# Fitting a nanobody to a charged helical surface

An exposed tryptophan invites a binder to cover it, but the charged side chains around it are costly to take out of water unless they find partners. That was the problem posed by this helical site on an HTH hxlR-type domain-containing protein from Streptomyces. All structures and outcomes here were computed, so they are plausible predictions that no experiment has checked.

Target sequence: MTSKRAKDLNVCGVTAAIAVIDGKWKTSLLWLLESGPHRPAELRRRLPGLSEKVLTQALREMEADGLVHREVHDVLPLKTVYSLTSFGRELSEALAPLSDWGHRRLDRLAAS

Starting nanobody: EVQLVESGGGLVQAGGSLRLSCVASGIPRMSYKMAWYRQPPGNERDWVATIDYKMKVYADSVKGRFTVSRDNAKNTLYLQMNSLEPEDTATYYCWDFSRRIWGQGTLVTVSS

Here is the predicted structure of the unmutated complex.
Amino acid sequence: MTSKRAKDLNVCGVTAAIAVIDGKWKTSLLWLLESGPHRPAELRRRLPGLSEKVLTQALREMEADGLVHREVHDVLPLKTVYSLTSFGRELSEALAPLSDWGHRRLDRLAAS
Amino acid sequence: EVQLVESGGGLVQAGGSLRLSCVASGIPRMSYKMAWYRQPPGNERDWVATIDYKMKVYADSVKGRFTVSRDNAKNTLYLQMNSLEPEDTATYYCWDFSRRIWGQGTLVTVSS
């Protein structure tokens, strides 16, 4: 957990969890990584509008929060692959019911 | 009791097509996030496709050949499999991410 996010936490577990999925892209990155390891280029291909700079920063933050693991393969050209840690997978699983609730909310808004 | 029941498997020649169904019972609606997995004989269960609300994502090995879809009125998830290859031989399972339940599986055998 980065020190910046830790200083803003309170004792609420939900608030602590939300702190590590902040920003536009981290929930989408978790979603894609559920299916297995990805190279950065694959993540960008599946998330239009995500720049290399923003992706690198988001992945760096997620790594610092213990959600993803970065592996560098040793053959030239060097290939970087990201995958979920067990802690990241636990978070991803915890988000599934919340995502279902969120989709029900979107359906309610569309019906109003 | 909440159950997922797959059907539509069988023996098919290479190049053929099958449509698999996964019917949810015991609940009015399956979760927004559902997936298909497959287990080839003697191997581990591999991810095939995910549908999450309006988003669909596929494993590279099936992209362009398989299509996931759903019919909420029938509480049914589908997997349309075209251009089948012998490597697609497996038991196919549906997965409900929110409820964390598997179906019983349906066997697909693709002969050359």

Numbering is sequential along each chain and follows no antibody scheme. Initially, the nanobody's CDR2 loop covered target W31, while binder R29, K33 and R100 paired with target D107, E34 and E93, respectively. Every mutation was made in the parent, meaning the best nanobody so far, and was carried forward only if the variant improved on it.

## 1. Positions 29 and 57

With R29->K and V57->Y, predicted binding was much weaker. R29 had paired with target D107, and V57 had rested against target W31 and R46. No reliable pose emerged, leaving lysine's shorter reach and tyrosine's bulk as possible causes.

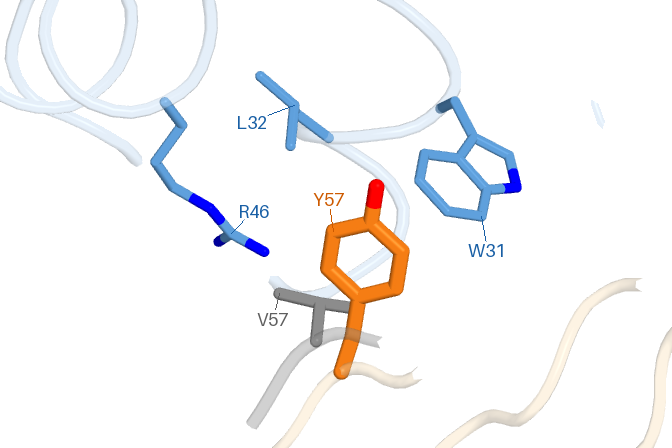
V57->Y is shown with the old side chain gray, the new one orange, and target W31, L32 and R46 blue. Each close-up shows one of several predicted models, with close polar atoms joined by dashes; some don't hold up in repeat predictions, and the text doesn't count them.

## 2. Positions 52, 53 and 98

D52->I, Y53->I and S98->E made the modelled interface deteriorate sharply. The original residues had hydrogen-bonded to target W31, H103, D107 and the A96 backbone. Isoleucine side chains cannot form such bonds, perhaps explaining why the binder's placement became uncertain.

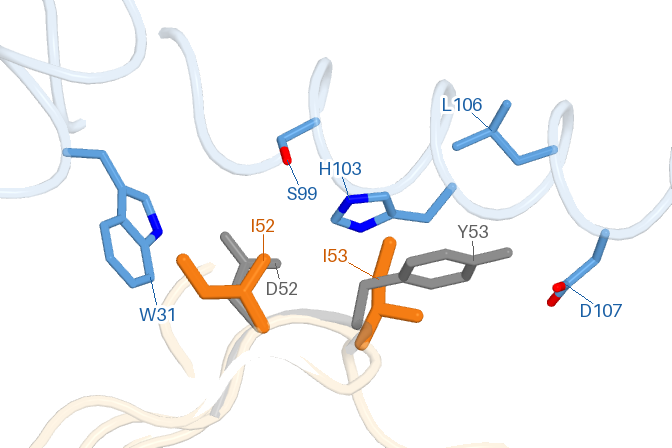
Y53->I and D52->I are overlaid on the parent's pose beside target W31, H103 and D107.

## 3. Positions 52 and 53

The variant with D52->Y and Y53->F was predicted to bind far more weakly, without a dependable pose. Aromatic rings apparently could not replace the hydrogen bonds to target W31, H103 and D107.

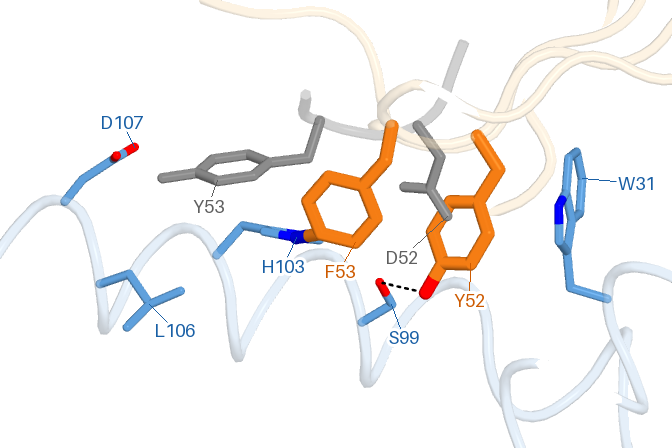
D52->Y and Y53->F appear with target W31, H103 and D107.

## 4. Positions 32 and 100

Y32->S with R100->Q weakened predicted binding. In CDR1, serine kept the backbone hydrogen bond to target D100 and bonded to H103, but no longer reached R104 or D107. In CDR3, neutral glutamine touched target E93 without the salt bridge. Either loss could have mattered.

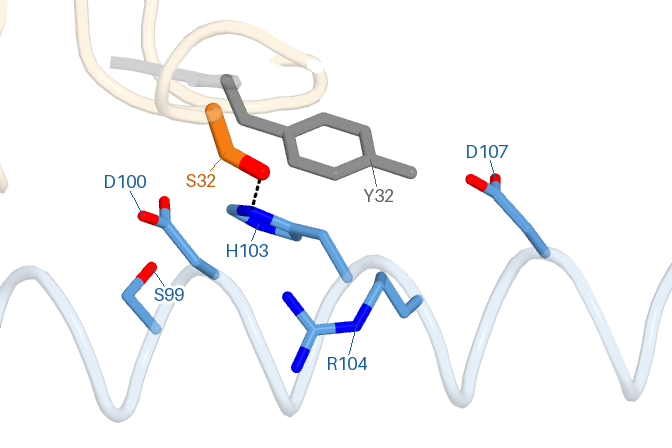
Y32->S is drawn with target D100, H103, R104 and D107.

## 5. Positions 31 and 32

S31->Q and Y32->F improved the modelled interface, giving a new parent. Position 31 still only grazed target D100, while F32 lay against target D100 and H103 without tyrosine's hydrogen bonds. The benefit may have arisen elsewhere: binder K33 and Y37 gained hydrogen bonds to the target backbone at W31 and S35, and binder T50 settled against target W31.

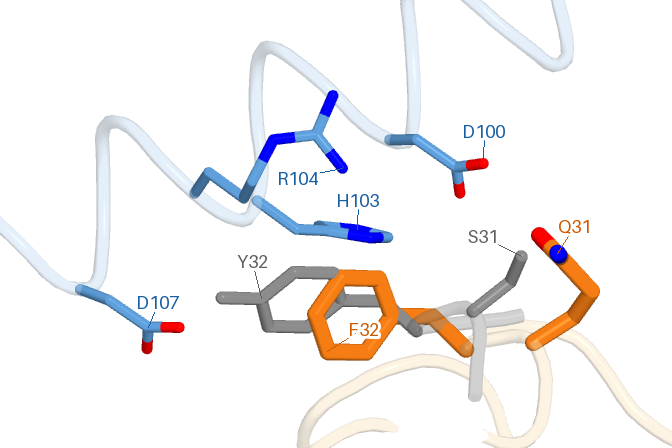
Y32->F and S31->Q appear beside target D100, H103 and D107.

## 6. Positions 53 and 98

With Y53->R and S98->R, the nanobody was predicted to bind more tightly and became the parent. R53 gave up contact with target L106 but replaced a hydrogen bond to D107 with a salt bridge. Where serine had grazed target A96, R98 pressed against it and paired with target D100. Positive charge plausibly suited this acidic helix, although neither mutation was tested alone.

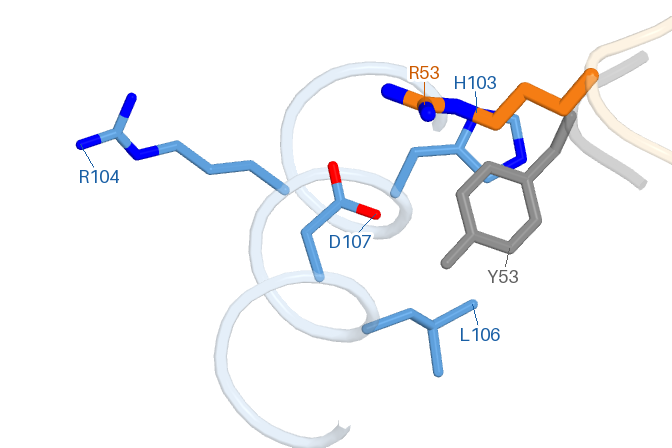
Y53->R is shown with target H103, L106 and D107.

## 7. Positions 50, 57 and 58

Predicted binding was weaker after T50->M, V57->D and Y58->T. Methionine lost the hydrogen bond to target S35. D57 gained a salt bridge to target R46 but left W31 and L32, while T58 preserved its backbone bond. The new charge pair apparently could not offset the losses, which included binder R53's bridge to target D107.

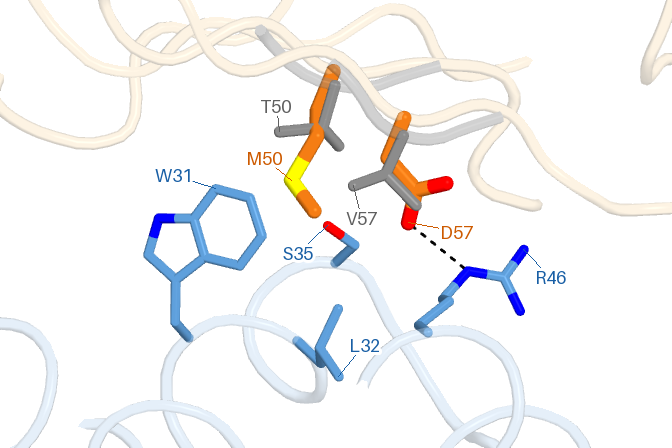
V57->D and T50->M appear with target W31, L32, S35 and R46.

## 8. Positions 57 and 98

The modelled interface deteriorated with V57->I and R98->H. Isoleucine, though larger, lost contact with target L32. Histidine stayed against target A96 but, being mostly neutral, was probably a poor substitute in the salt bridge to target D100, which disappeared.

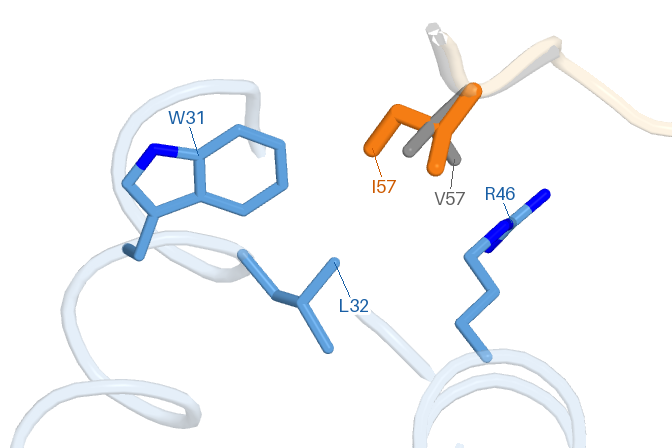
V57->I is drawn beside target W31, L32 and R46.

## 9. Positions 52 and 58

D52->R with Y58->V greatly weakened predicted binding, and no trustworthy pose remained. Y58 had bonded to target R46 through its backbone, which valine could in principle also do. That made the charge reversal beside target W31 the likelier cause.

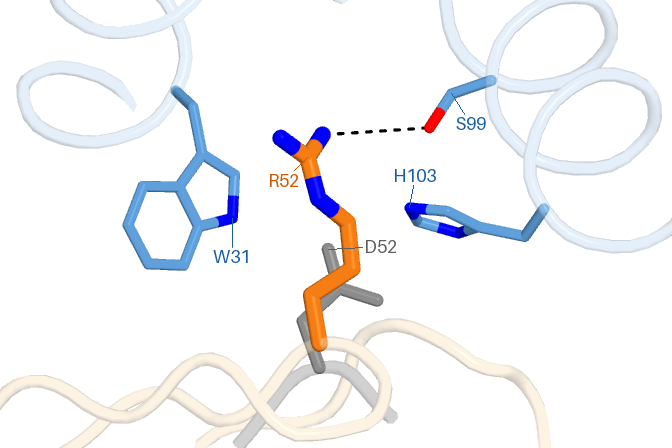
D52->R is shown with target W31, S99 and H103.

## 10. Positions 50 and 57

The T50->I and V57->I variant was predicted to bind more weakly. Both isoleucines touched target W31, but I50 lost the hydrogen bond to target S35, and I57 lost target L32 and R46. Fit seemed more important than added hydrophobicity.

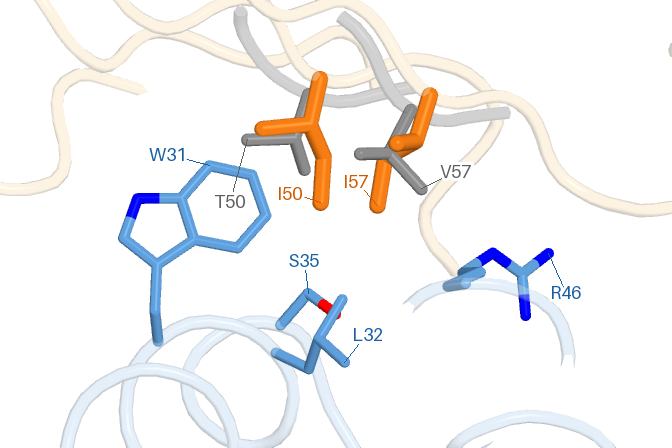
V57->I and T50->I appear with target W31, L32, S35 and R46.

## 11. Positions 52, 58 and 98

After D52->S, Y58->M and R98->Q, predicted binding was far weaker. The model could not place the binder reliably, possibly because both the acid bonding to target W31 and the charge pairing with target D100 were gone.

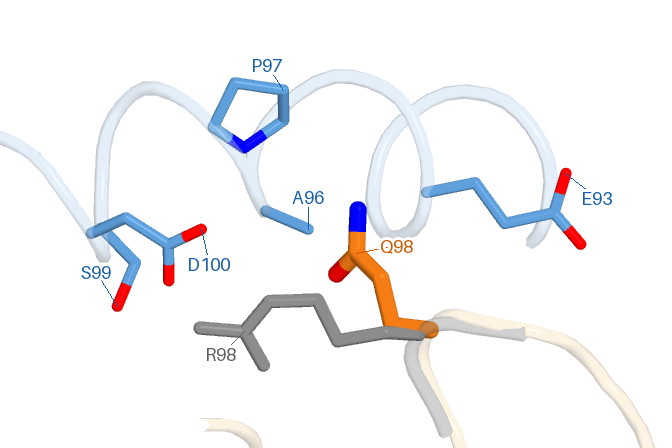
R98->Q is overlaid on the parent's pose near target A96 and D100.

## 12. Positions 32 and 97

F32->M and F97->L caused a large deterioration of the modelled interface. F32 had only brushed target D100 in this parent, and methionine found no lasting contact. In CDR3, F97 had covered target E34 and S35, whereas leucine reached only E34. These modest changes did not fully explain the drop.

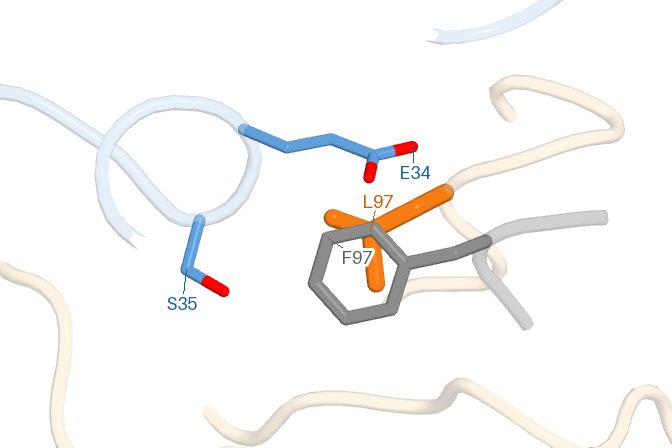
F97->L is drawn with target E34 and S35.

## 13. Positions 53 and 97

Combining R53->Y and F97->M made predicted binding much weaker. Tyrosine regained target L106 but exchanged the D107 salt bridge for a hydrogen bond. Methionine, like leucine, lost target S35, suggesting that phenylalanine's shape mattered there.

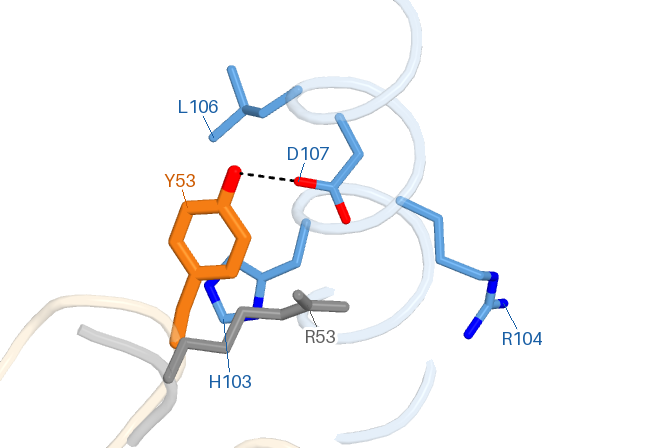
R53->Y appears beside target H103, L106 and D107.

## 14. Positions 50, 97 and 98

With T50->A, F97->Y and R98->Q, the nanobody was predicted to bind far more weakly. The mutations removed the groups bonding to target S35 and D100, and added a hydroxyl to the ring that had covered target E34. Without a credible pose, their effects could not be traced.

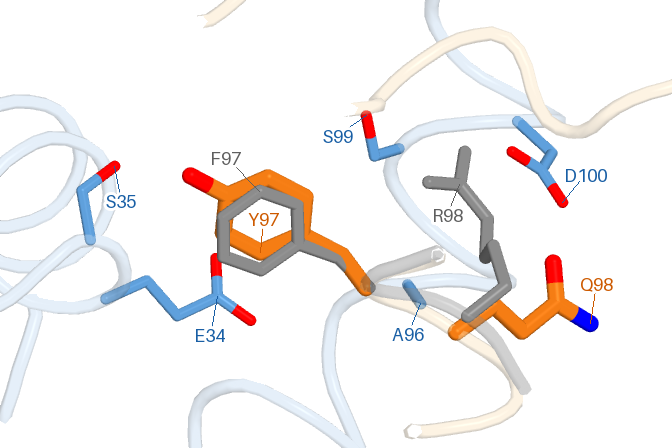
R98->Q and F97->Y are superimposed on the parent's pose near target E34, S35 and D100.

## 15. Positions 33, 53 and 98

K33->M, R53->Y and R98->S sharply weakened predicted binding and left the pose unresolved. They removed the positive partners of target E34, D107 and D100, probably sacrificing too much charge complementarity.

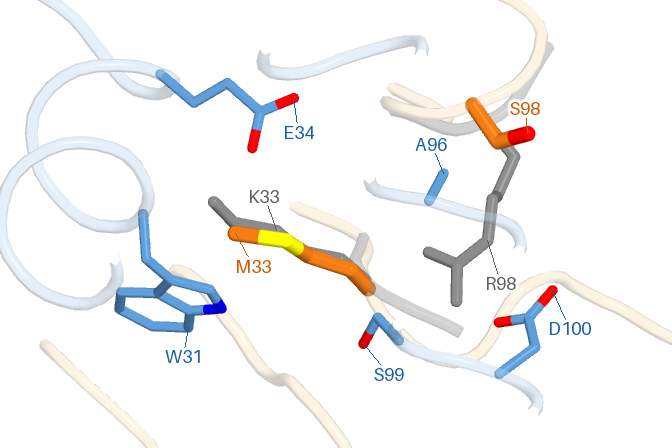
R98->S and K33->M are overlaid on the parent's pose beside target W31, E34 and D100.

## 16. Positions 33 and 53

K33->M with R53->Y gave weaker predicted binding. Both residues still touched the target, but the salt bridges to its E34 and D107 were lost. This variant differed from the previous one only by keeping R98, so its milder decline supported that arginine's value.

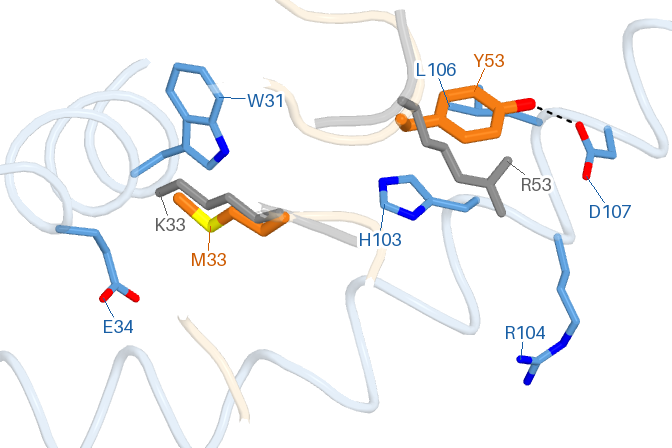
R53->Y and K33->M appear with target W31, E34, H103 and D107.

## 17. Positions 32, 97 and 98

The modelled interface deteriorated greatly with F32->Y, F97->K and R98->S. Y32 touched target H103, and K97 paired with target E34 and bonded to S92 but left S35. S98 could not bridge to target D100. The new contacts apparently did not compensate for those of F97 and R98.

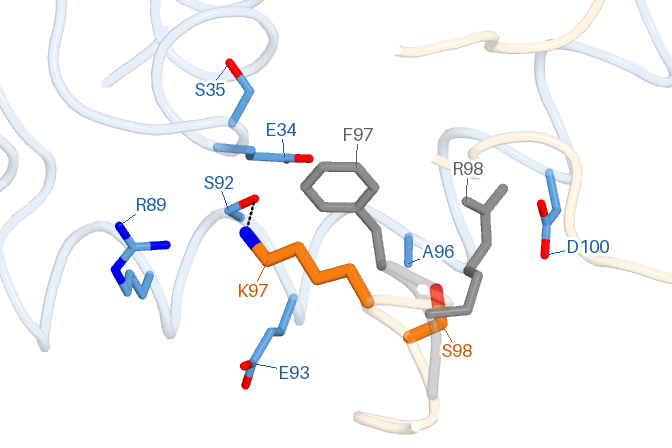
F97->K and R98->S are shown with target E34, S35, S92 and D100.

## 18. Positions 33, 58 and 100

Predicted binding was much weaker with K33->L, Y58->L and R100->I, and no convincing pose formed. Replacing the partners of target E34 and E93 with hydrocarbon side chains was a plausible cause.

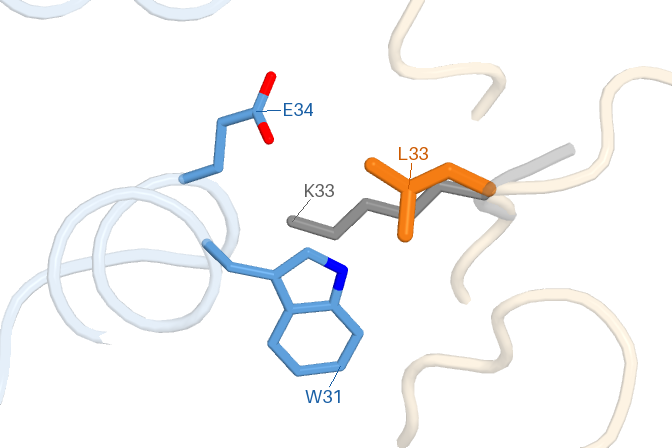
K33->L is laid over the parent's pose beside target W31 and E34.

## 19. Positions 32, 52 and 53

F32->R, D52->E and R53->Y strengthened predicted binding and were kept. Where phenylalanine had made only glancing contact, R32 paired with target D100 and lay against H103. The longer E52 retained the hydrogen bond to target W31 and reached S99 and H103. It also approached target D100, a repulsion that R32 may have eased. Y53 regained target L106 and traded its D107 salt bridge for a hydrogen bond. No single mutation could be credited.

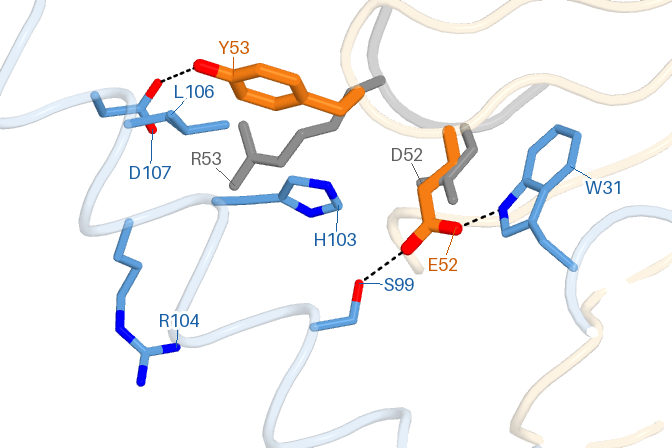
D52->E and R53->Y appear with target W31, S99, H103, L106 and D107.

## What the predictions favored

Variant 19 was the best overall, with a confidently modelled interface and much stronger predicted binding than the start. It carried S31->Q, Y32->R, D52->E and S98->R.

Final nanobody: EVQLVESGGGLVQAGGSLRLSCVASGIPRMQRKMAWYRQPPGNERDWVATIEYKMKVYADSVKGRFTVSRDNAKNTLYLQMNSLEPEDTATYYCWDFRRRIWGQGTLVTVSS

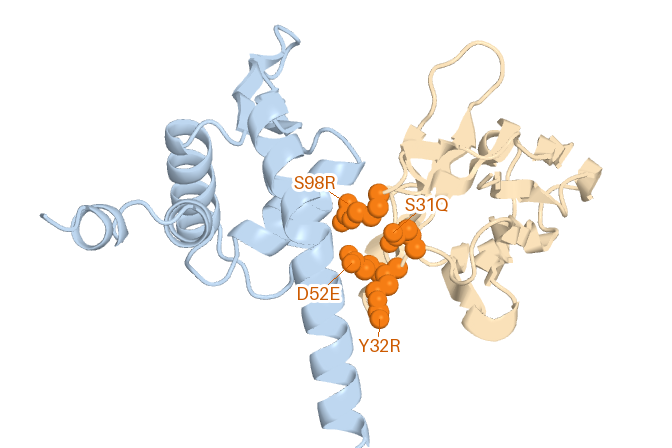
The whole complex shows the target pale blue, the binder pale orange, and side chains that differ from the start as orange spheres.

Because mutations came in groups, most preferences were inferred. The predictions favored positive side chains opposite the target's acids: binder R32 at D100, K33 at E34, and R100 at E93. Binder R98 was also favored, although its partner shifted from target D100 to E34 in the final model. At binder position 53, either tyrosine or arginine could engage target D107.

Around target W31, the predictions favored an acid at binder position 52, with compact T50 and V57 nearby. Against target E34 and S35, they favored phenylalanine at binder position 97.

The changes to avoid, on this computed evidence, were removing the acid at 52, replacing F97, enlarging 50 or 57, and neutralizing K33, R98 or R100.